# Antibody Fv substitutions against a bacterial RHS repeat protein

The target is a bacterial RHS repeat protein: MIYTRQRKRTQLPGGYFHLQEERSKTRVSGYGHGDHIKLKDEYGNIWRGSATRNPDNSVAYRFRDGQGRTLTGVSDNVAVTLRDEKGNTWKGVVD

The starting Fv, with each chain numbered sequentially: VH: QVQLVQSGAEVKKPGASVKVSCKASGYTFTSYTMHWVRQAPGQGLEWMGFISPNIAYAKYNEKFKGKATMTSDTSASTAYMELSSLRSDDTAVYYCARYEMSGRAFRYWGQGTTVTVSS VL: DIVMTQSPSTLSASVGDRVTITCKASQSIGNWLAWYQQKPGKAPKLLISDATKLQSGVPSRFSGSGSGTEFTLTISSLQPDDFATYFCQQLYSKPFTFGQGTKLEIK

A model of the two together, with the target as the first chain:
């Protein structure tokens, strides 16, 4: 067996994010994989965070902005549902 | 009480287009993706893609790119699928179905819309 | 695309029989598999999600098992109402493909 630097799995979780907070309609979008995901909302705020693949193949996300606001939640291969620290729901997709 | 009600059957000539509707009730329309599945006569089921109504985002099975266009009208709680440049092998029943992230499946289906393409 | 292969394609059985329908995935899909029943002229009806979770309102004679690449739907004692076509579907990776179906005919 030959060890390589490249992981046997071909791709870290992530992609292109398109999310919206359900009440305010504030949109956030961006791109990234693994521990290197950057999102930007429509007001210019930057959200950084990570995606971790769970054993059941769902993906967990954690994001923070520069003011300490948080978004956490999960996706499958269709939809993303996140919650902020106030309990507001953000929904969308990762392409 | 979730209900998906589709538009009626359509008979079309080759080259025409058709727009199938799926009106949702009994839940918050923008909280779920709406998927489309086709079934040709005597055949199995094929997943065609989905629309995410809250962000107006559609994702297609590659087989149906350029054939199908999926849209929604959130004020009417209605999803649409338009089929363009119809051919006889587009003859099928077309279903809308709501995706369940908890329990990953399609629990709620429309009654189906028969599209017949004949020369 | 993940290919879902059902067997048998057609099955004839008598009321009271134990019936098993199998579904094989071309790669591992974990437990992200659903079973549907479809009667002529009707939309599919969800029976089982996540390979084994029986849906509310579905008779307990239906059960699902398996994980990875091989899955089964079992009807423990066939009833006249069970005459239908059965489909599996993987929801692991887009496109979310169905098996070709198993037509269950009651003798």

All structures and outcomes here are computed predictions, and none has been checked by experiment.

## Design 1: H:Asn54Ser and H:Ile55Glu

In CDR-H2, H:Asn54 hydrogen-bonds to the backbone of target Lys91, while H:Ile55 rests against His18 and Gln20 (H: and L: mark the antibody chains; target residues have no prefix). With serine and glutamate in their places, the design underperforms in silico. No reliable pose emerges, and either the shortened side chain or the new charge could be responsible.

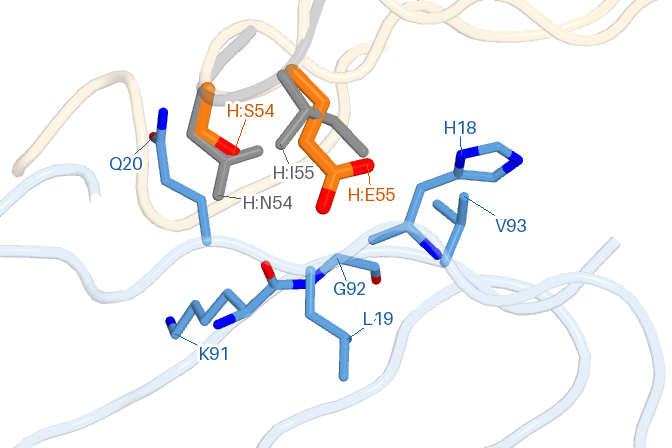
H:Asn54Ser and H:Ile55Glu overlaid on the starting pose near His18, Gln20 and Lys91, with old side chains gray, new ones orange and target residues blue. Throughout, dashed lines are the polar contacts of just the one model drawn; the description keeps to bonds found in a majority of the models.

## Design 2: H:Met101Phe

H:Met101 in CDR-H3 lies along Val74, Ser75 and Asp76. Phenylalanine here is predicted to be harmful, and its placement is uncertain. A rigid ring may follow this surface less well than flexible methionine.

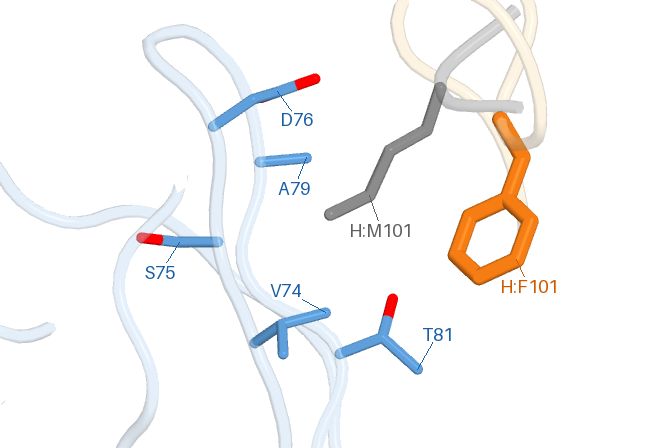
H:Met101Phe overlaid on the starting pose beside Val74, Ser75 and Asp76.

## Design 3: H:Thr33Val

H:Thr33 in CDR-H1 touches Val78 in a target loop, and valine swaps its hydroxyl for a methyl. The substitution is computed to be unfavorable. Since the size hardly changes, the hydroxyl may matter, though there is no dependable pose to show how.

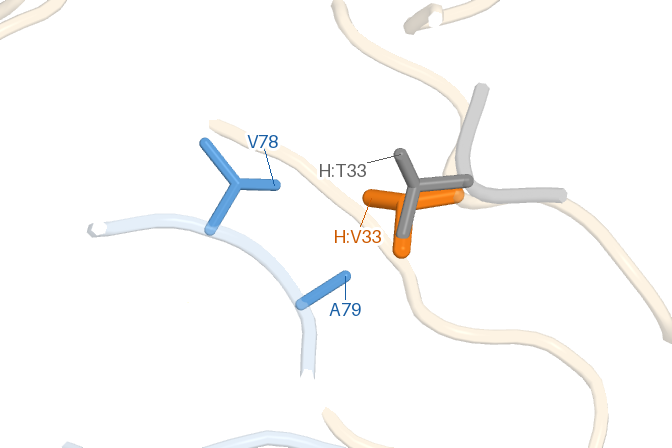
H:Thr33Val with Val78 and Ala79.

## Design 4: L:Lys94Asn

L:Lys94 in CDR-L3 hydrogen-bonds to the backbone of Asn77. The asparagine variant is less likely to bind, by the model. Its contacts are unresolved, but the shorter side chain may fail to reach that backbone.

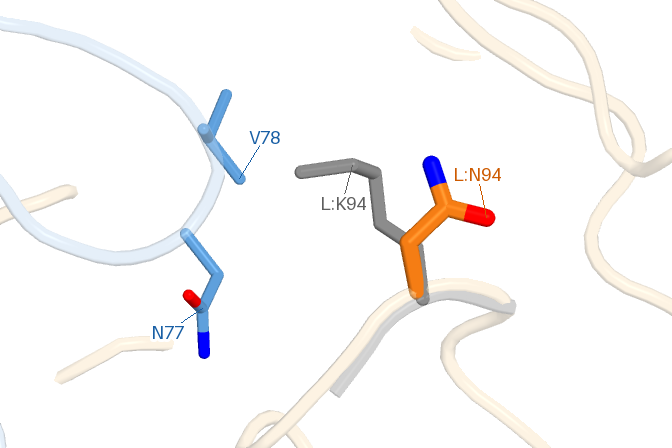
L:Lys94Asn overlaid on the starting pose near Asn77 and Val78.

## Design 5: L:Ser93Tyr

Neighboring L:Ser93 only grazes Asn77. Tyrosine at this position underperforms in silico and leaves the complex poorly defined. Perhaps there is too little room for a ring.

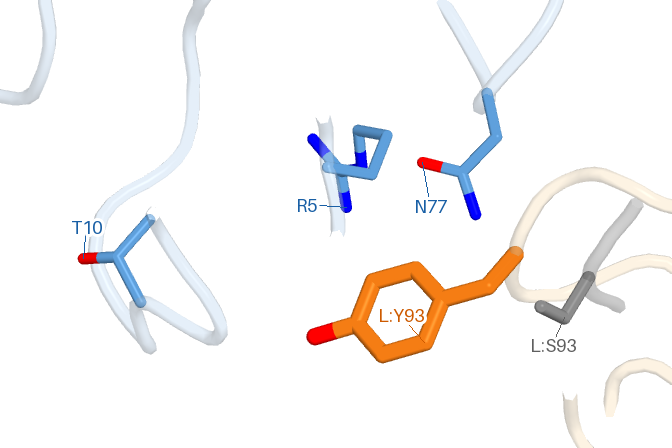
L:Ser93Tyr with Arg5, Thr10 and Asn77.

## Design 6: H:Tyr99Met

H:Tyr99 in CDR-H3 hydrogen-bonds to Asp76 and sits against both Asp76 and Val78. Methionine is predicted to be harmful. The model cannot place this design securely, plausibly because methionine offers a nonpolar surface but no hydrogen-bond donor.

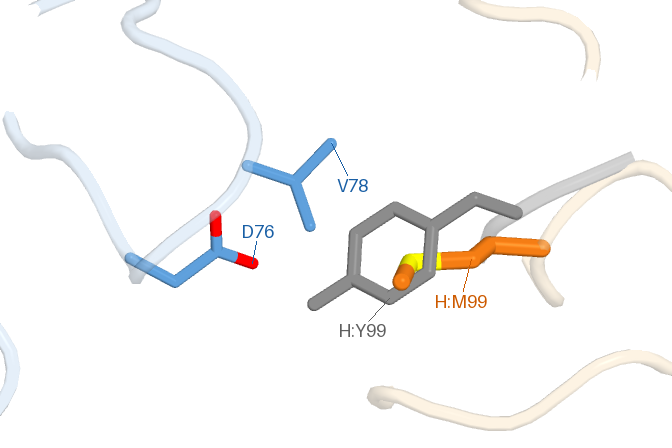
H:Tyr99Met overlaid on the starting pose beside Asp76 and Val78.

## Design 7: L:Tyr92Gly and L:Lys94Asn

L:Tyr92 leans on Asn57 and hydrogen-bonds to it, while its backbone bonds to Asn77. Changing it to glycine, along with the asparagine that replaces L:Lys94 at the Asn77 backbone, is computed to be unfavorable. The pose is uncertain. Glycine may loosen CDR-L3, but L:Lys94Asn already carries a cost alone. The starting Fv remains the current lead.

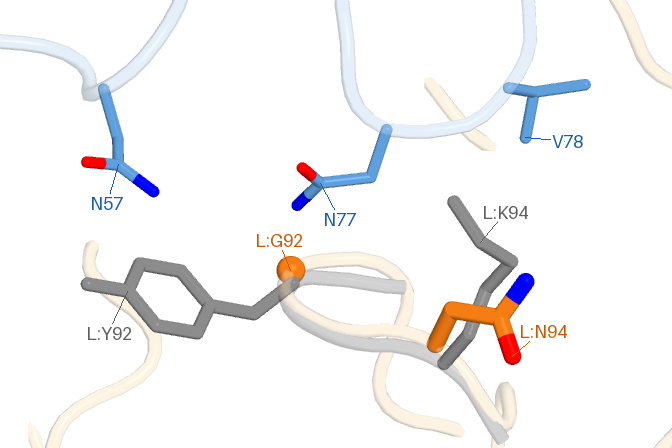
L:Tyr92Gly and L:Lys94Asn overlaid on the starting pose near Asn57, Asn77 and Val78.

## Design 8: L:Gly30Tyr

L:Gly30 in CDR-L1 makes no consistent contact with the target. With tyrosine there, the design outperforms the start in silico and becomes the current lead. The ring settles against Asn57, probably extending the patch that L:Trp32 and L:Tyr92 already form around that residue.

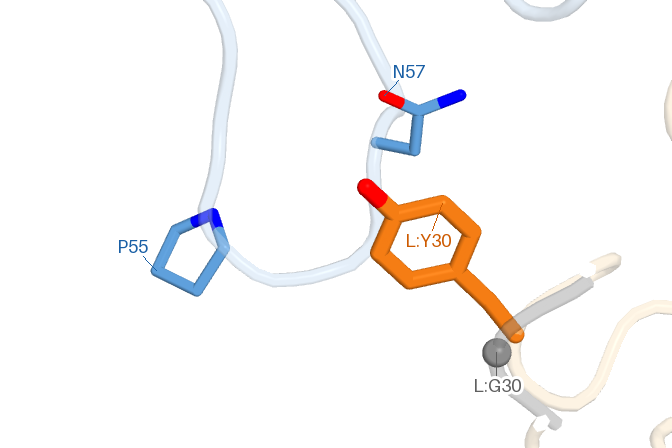
L:Gly30Tyr with Pro55 and Asn57.

## Design 9: H:Asn54Glu and L:Tyr92Gly

In the current lead, H:Asn54 hydrogen-bonds to the Lys91 backbone and, through its own backbone, to Gln20. L:Tyr92 still engages Asn57 and Asn77. Substituting glutamate and glycine makes the Fv less likely to bind, by the model, and gives no trustworthy pose. Losing the ring is a plausible cause, although neither substitution is tested alone.

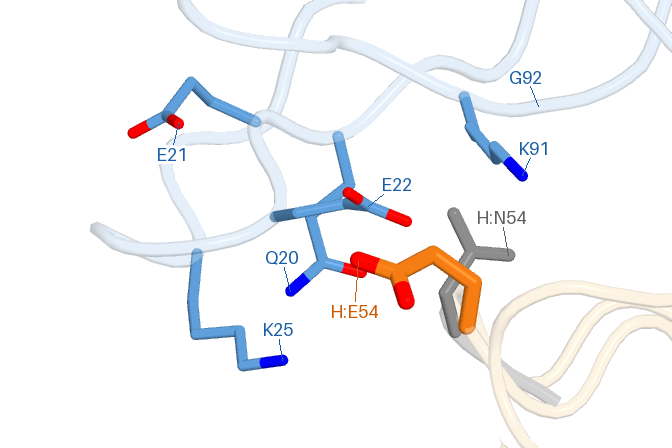
H:Asn54Glu with Gln20, Glu22 and Lys91.

## Design 10: H:Thr30Gln and L:Trp32Tyr

H:Thr30 just brushes Lys25, whereas L:Trp32 hydrogen-bonds to the Asp56 backbone and covers Asn57, Ser58, Asp76 and Asn77. Together, glutamine and tyrosine are predicted to be very harmful. No clear binding mode remains. I suspect the loss of the broad indole, but the pair does not isolate it.

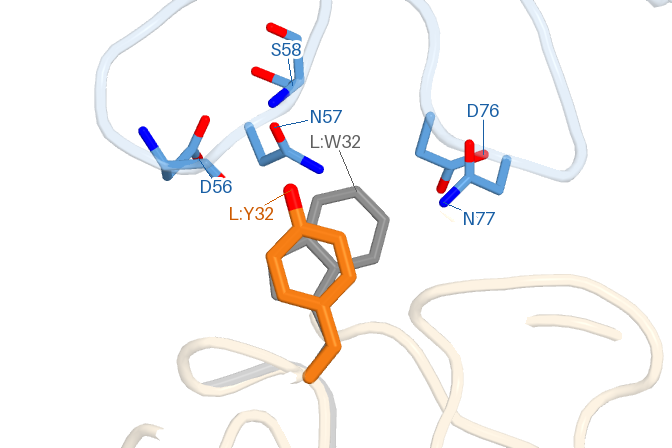
L:Trp32Tyr overlaid on the current lead's pose among Asp56, Asn57, Ser58 and Asp76.

## Design 11: H:Tyr32Asn and H:Ile55Val

H:Tyr32 has no persistent target contact, and H:Ile55 now touches only His18. With asparagine and valine, the design far outperforms the current lead in silico, and both are carried forward. H:Val55 meets Leu19 as well as His18, while H:Asn32 stays out of steady contact. The smaller valine may seat better on this strand, or asparagine may help indirectly through CDR-H1; their shares cannot be separated.

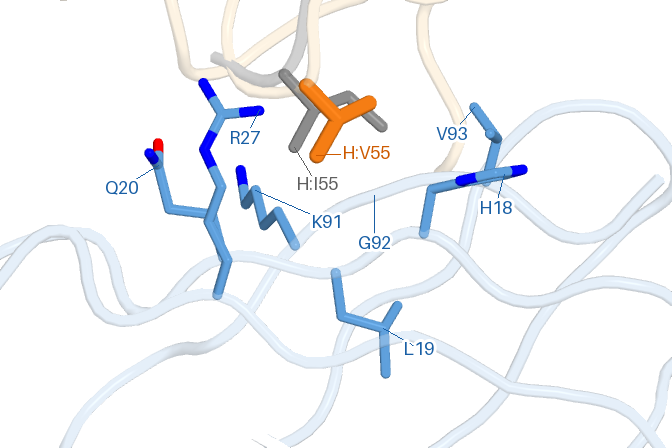
H:Ile55Val with His18, Leu19 and Gln20.

## Design 12: H:Ala58Thr

H:Ala58 in CDR-H2 has no regular partner on the target. Threonine is predicted to be helpful, making this design the current lead. It gains no steady contact, and the salt bridge from H:Lys59 to Asp95 disappears, so the contacts do not explain the improvement.

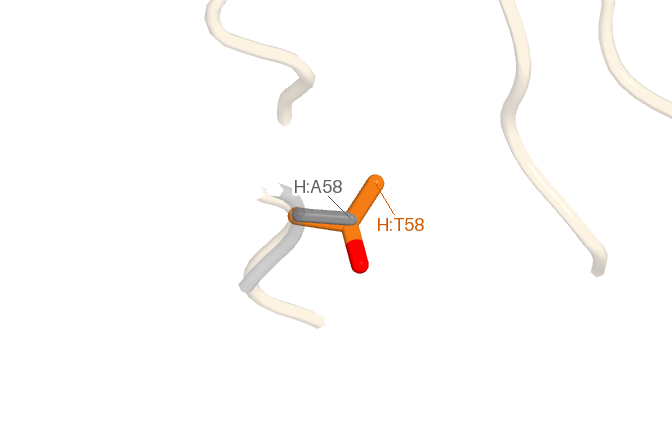
H:Ala58Thr, with no target residue near enough to draw.

## Design 13: H:Tyr57Phe

H:Tyr57 lies against Val93 and Asp95 and hydrogen-bonds to the latter. Removing its hydroxyl is predicted to be harmless but no better, so the current lead stands. Phenylalanine keeps the packing and adds His18, and the H:Lys59 salt bridge returns, perhaps offsetting the lost hydrogen bond.

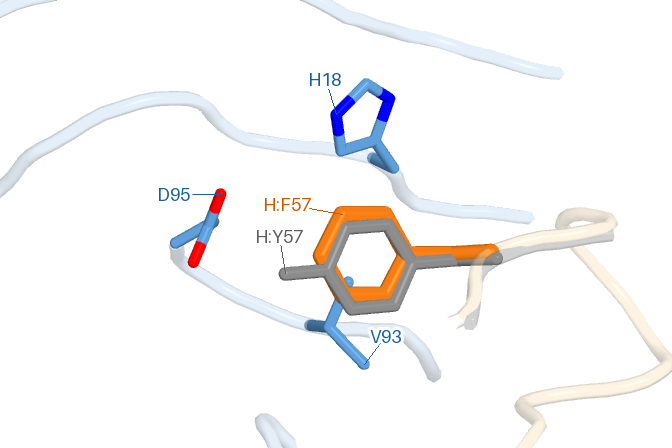
H:Tyr57Phe with His18, Val93 and Asp95.

## Design 14: H:Met101Phe and L:Tyr30Asn

H:Met101 now spans Val74, Ser75, Asp76, Ala79 and Val80, and L:Tyr30 rests on Asp56 and Asn57. The design with phenylalanine and asparagine underperforms the current lead in silico. H:Phe101 misses Val80, and L:Asn30 trades ring packing for a hydrogen bond to the Asp56 backbone. Lost packing at either site may outweigh that bond, the restored H:Lys59 salt bridge and a regained backbone bond from H:Asn54 to Gln20.

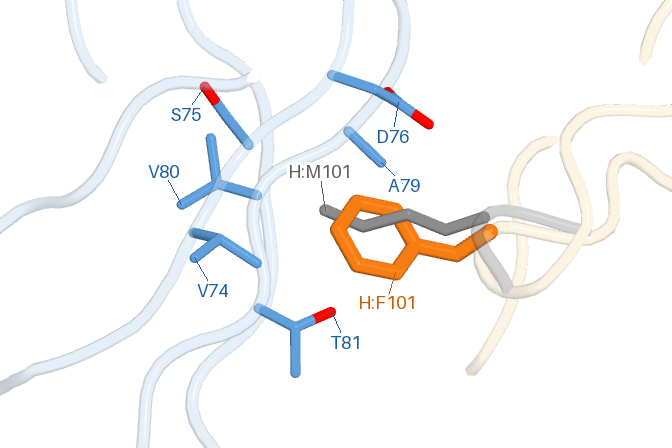
H:Met101Phe with Val74, Asp76, Ala79 and Val80.

## Design 15: H:Asn54Gln

H:Asn54 holds the Lys91 backbone by a hydrogen bond, and glutamine extends its amide by a methylene. The substitution is computed to be about neutral and is not kept. H:Gln54 bonds to Gln20 instead and lies against Gln20 and Lys91, while H:Val55 picks up Gly92. It looks like an even exchange.

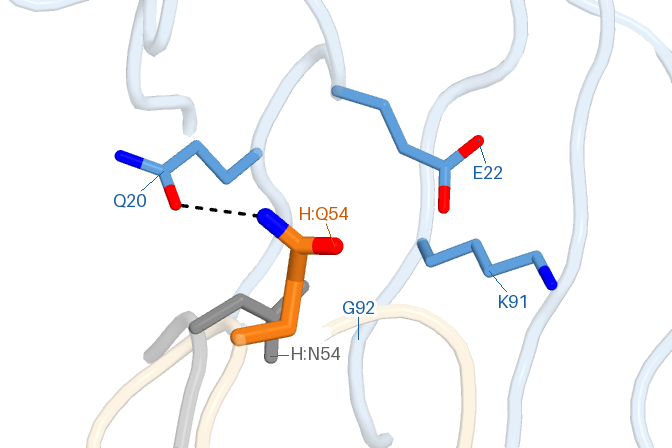
H:Asn54Gln with Gln20, Lys91 and Gly92.

## Design 16: H:Tyr99Asp

Aspartate replaces the tyrosine that bonds to Asp76 and covers Val78. This design is far less likely to bind than the current lead, by the model, and has no reliable pose. As with methionine, the ring and hydroxyl are gone, and the carboxylate probably repels Asp76 as well.

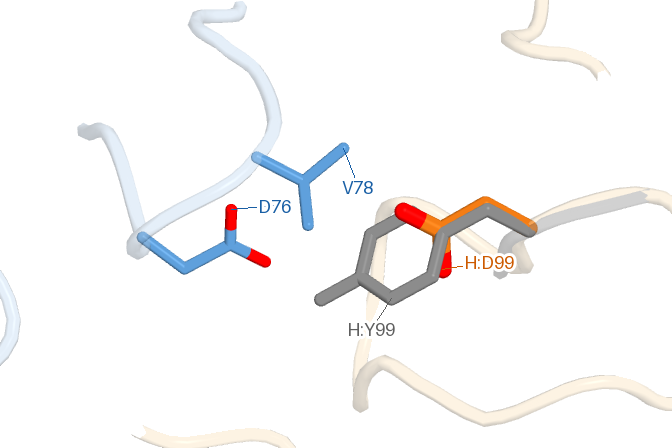
H:Tyr99Asp overlaid on the current lead's pose beside Asp76 and Val78.

## Design 17: L:Tyr30Asp

Here aspartate takes the place of the ring lying on Asp56 and Asn57. The substitution is computed to be strongly unfavorable. L:Asp30 hydrogen-bonds to Asn57 and the H:Lys59 salt bridge reappears, but L:Tyr92 loses its own bond to Asn57. The likely costs are the missing ring and a negative charge near Asp56.

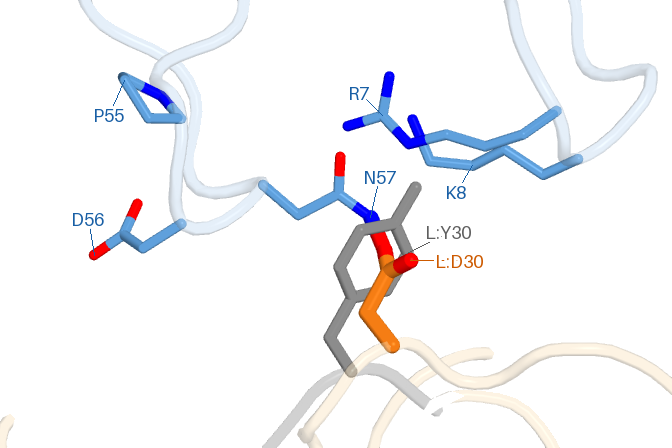
L:Tyr30Asp with Pro55, Asp56 and Asn57.

## The final design and what the target wants

Design 12 is the best overall and far outperforms the start in silico, with a confidently modelled interface. It carries L:Gly30Tyr, H:Tyr32Asn, H:Ile55Val and H:Ala58Thr.

Its sequence: VH: QVQLVQSGAEVKKPGASVKVSCKASGYTFTSNTMHWVRQAPGQGLEWMGFISPNVAYTKYNEKFKGKATMTSDTSASTAYMELSSLRSDDTAVYYCARYEMSGRAFRYWGQGTTVTVSS VL: DIVMTQSPSTLSASVGDRVTITCKASQSIYNWLAWYQQKPGKAPKLLISDATKLQSGVPSRFSGSGSGTEFTLTISSLQPDDFATYFCQQLYSKPFTFGQGTKLEIK

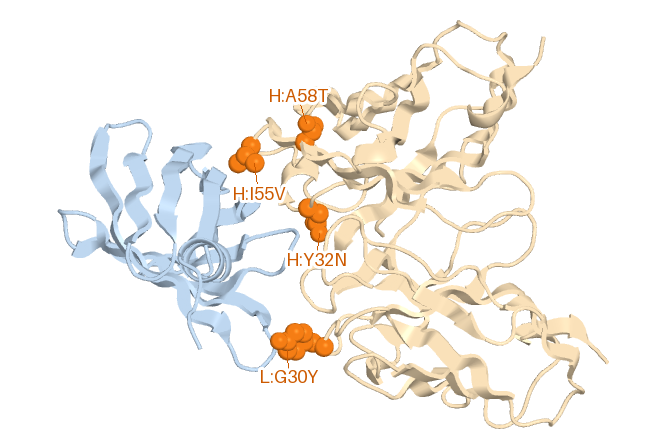
The final complex, with the target pale blue, the Fv pale orange and side chains that differ from the start as orange spheres.

The predictions favor aromatic side chains around the target loops at Asp56–Asn57 and Asp76–Val78. L:Tyr30 and H:Tyr99 have the most direct support, while the case for L:Trp32 and L:Tyr92 rests on contacts and paired substitutions. Nearby, the model prefers flexible H:Met101 along Val74–Val80, small polar H:Thr33 at Val78 and long L:Lys94 at the Asn77 backbone.

On the target strands, it favors compact, nonpolar H:Val55, at least together with H:Asn32. It accepts either amide at H:54 and tyrosine or phenylalanine at H:57. H:Thr58 is favored for reasons the contacts leave open.

The predictions argue against acidic residues facing Asp56 or Asp76, and against bulky rings at H:101 or L:93. They also discourage trading packing for an isolated polar contact: neither a new hydrogen bond from L:30 nor the salt bridge to Asp95 rescues a design that gives up the L:Tyr30 ring.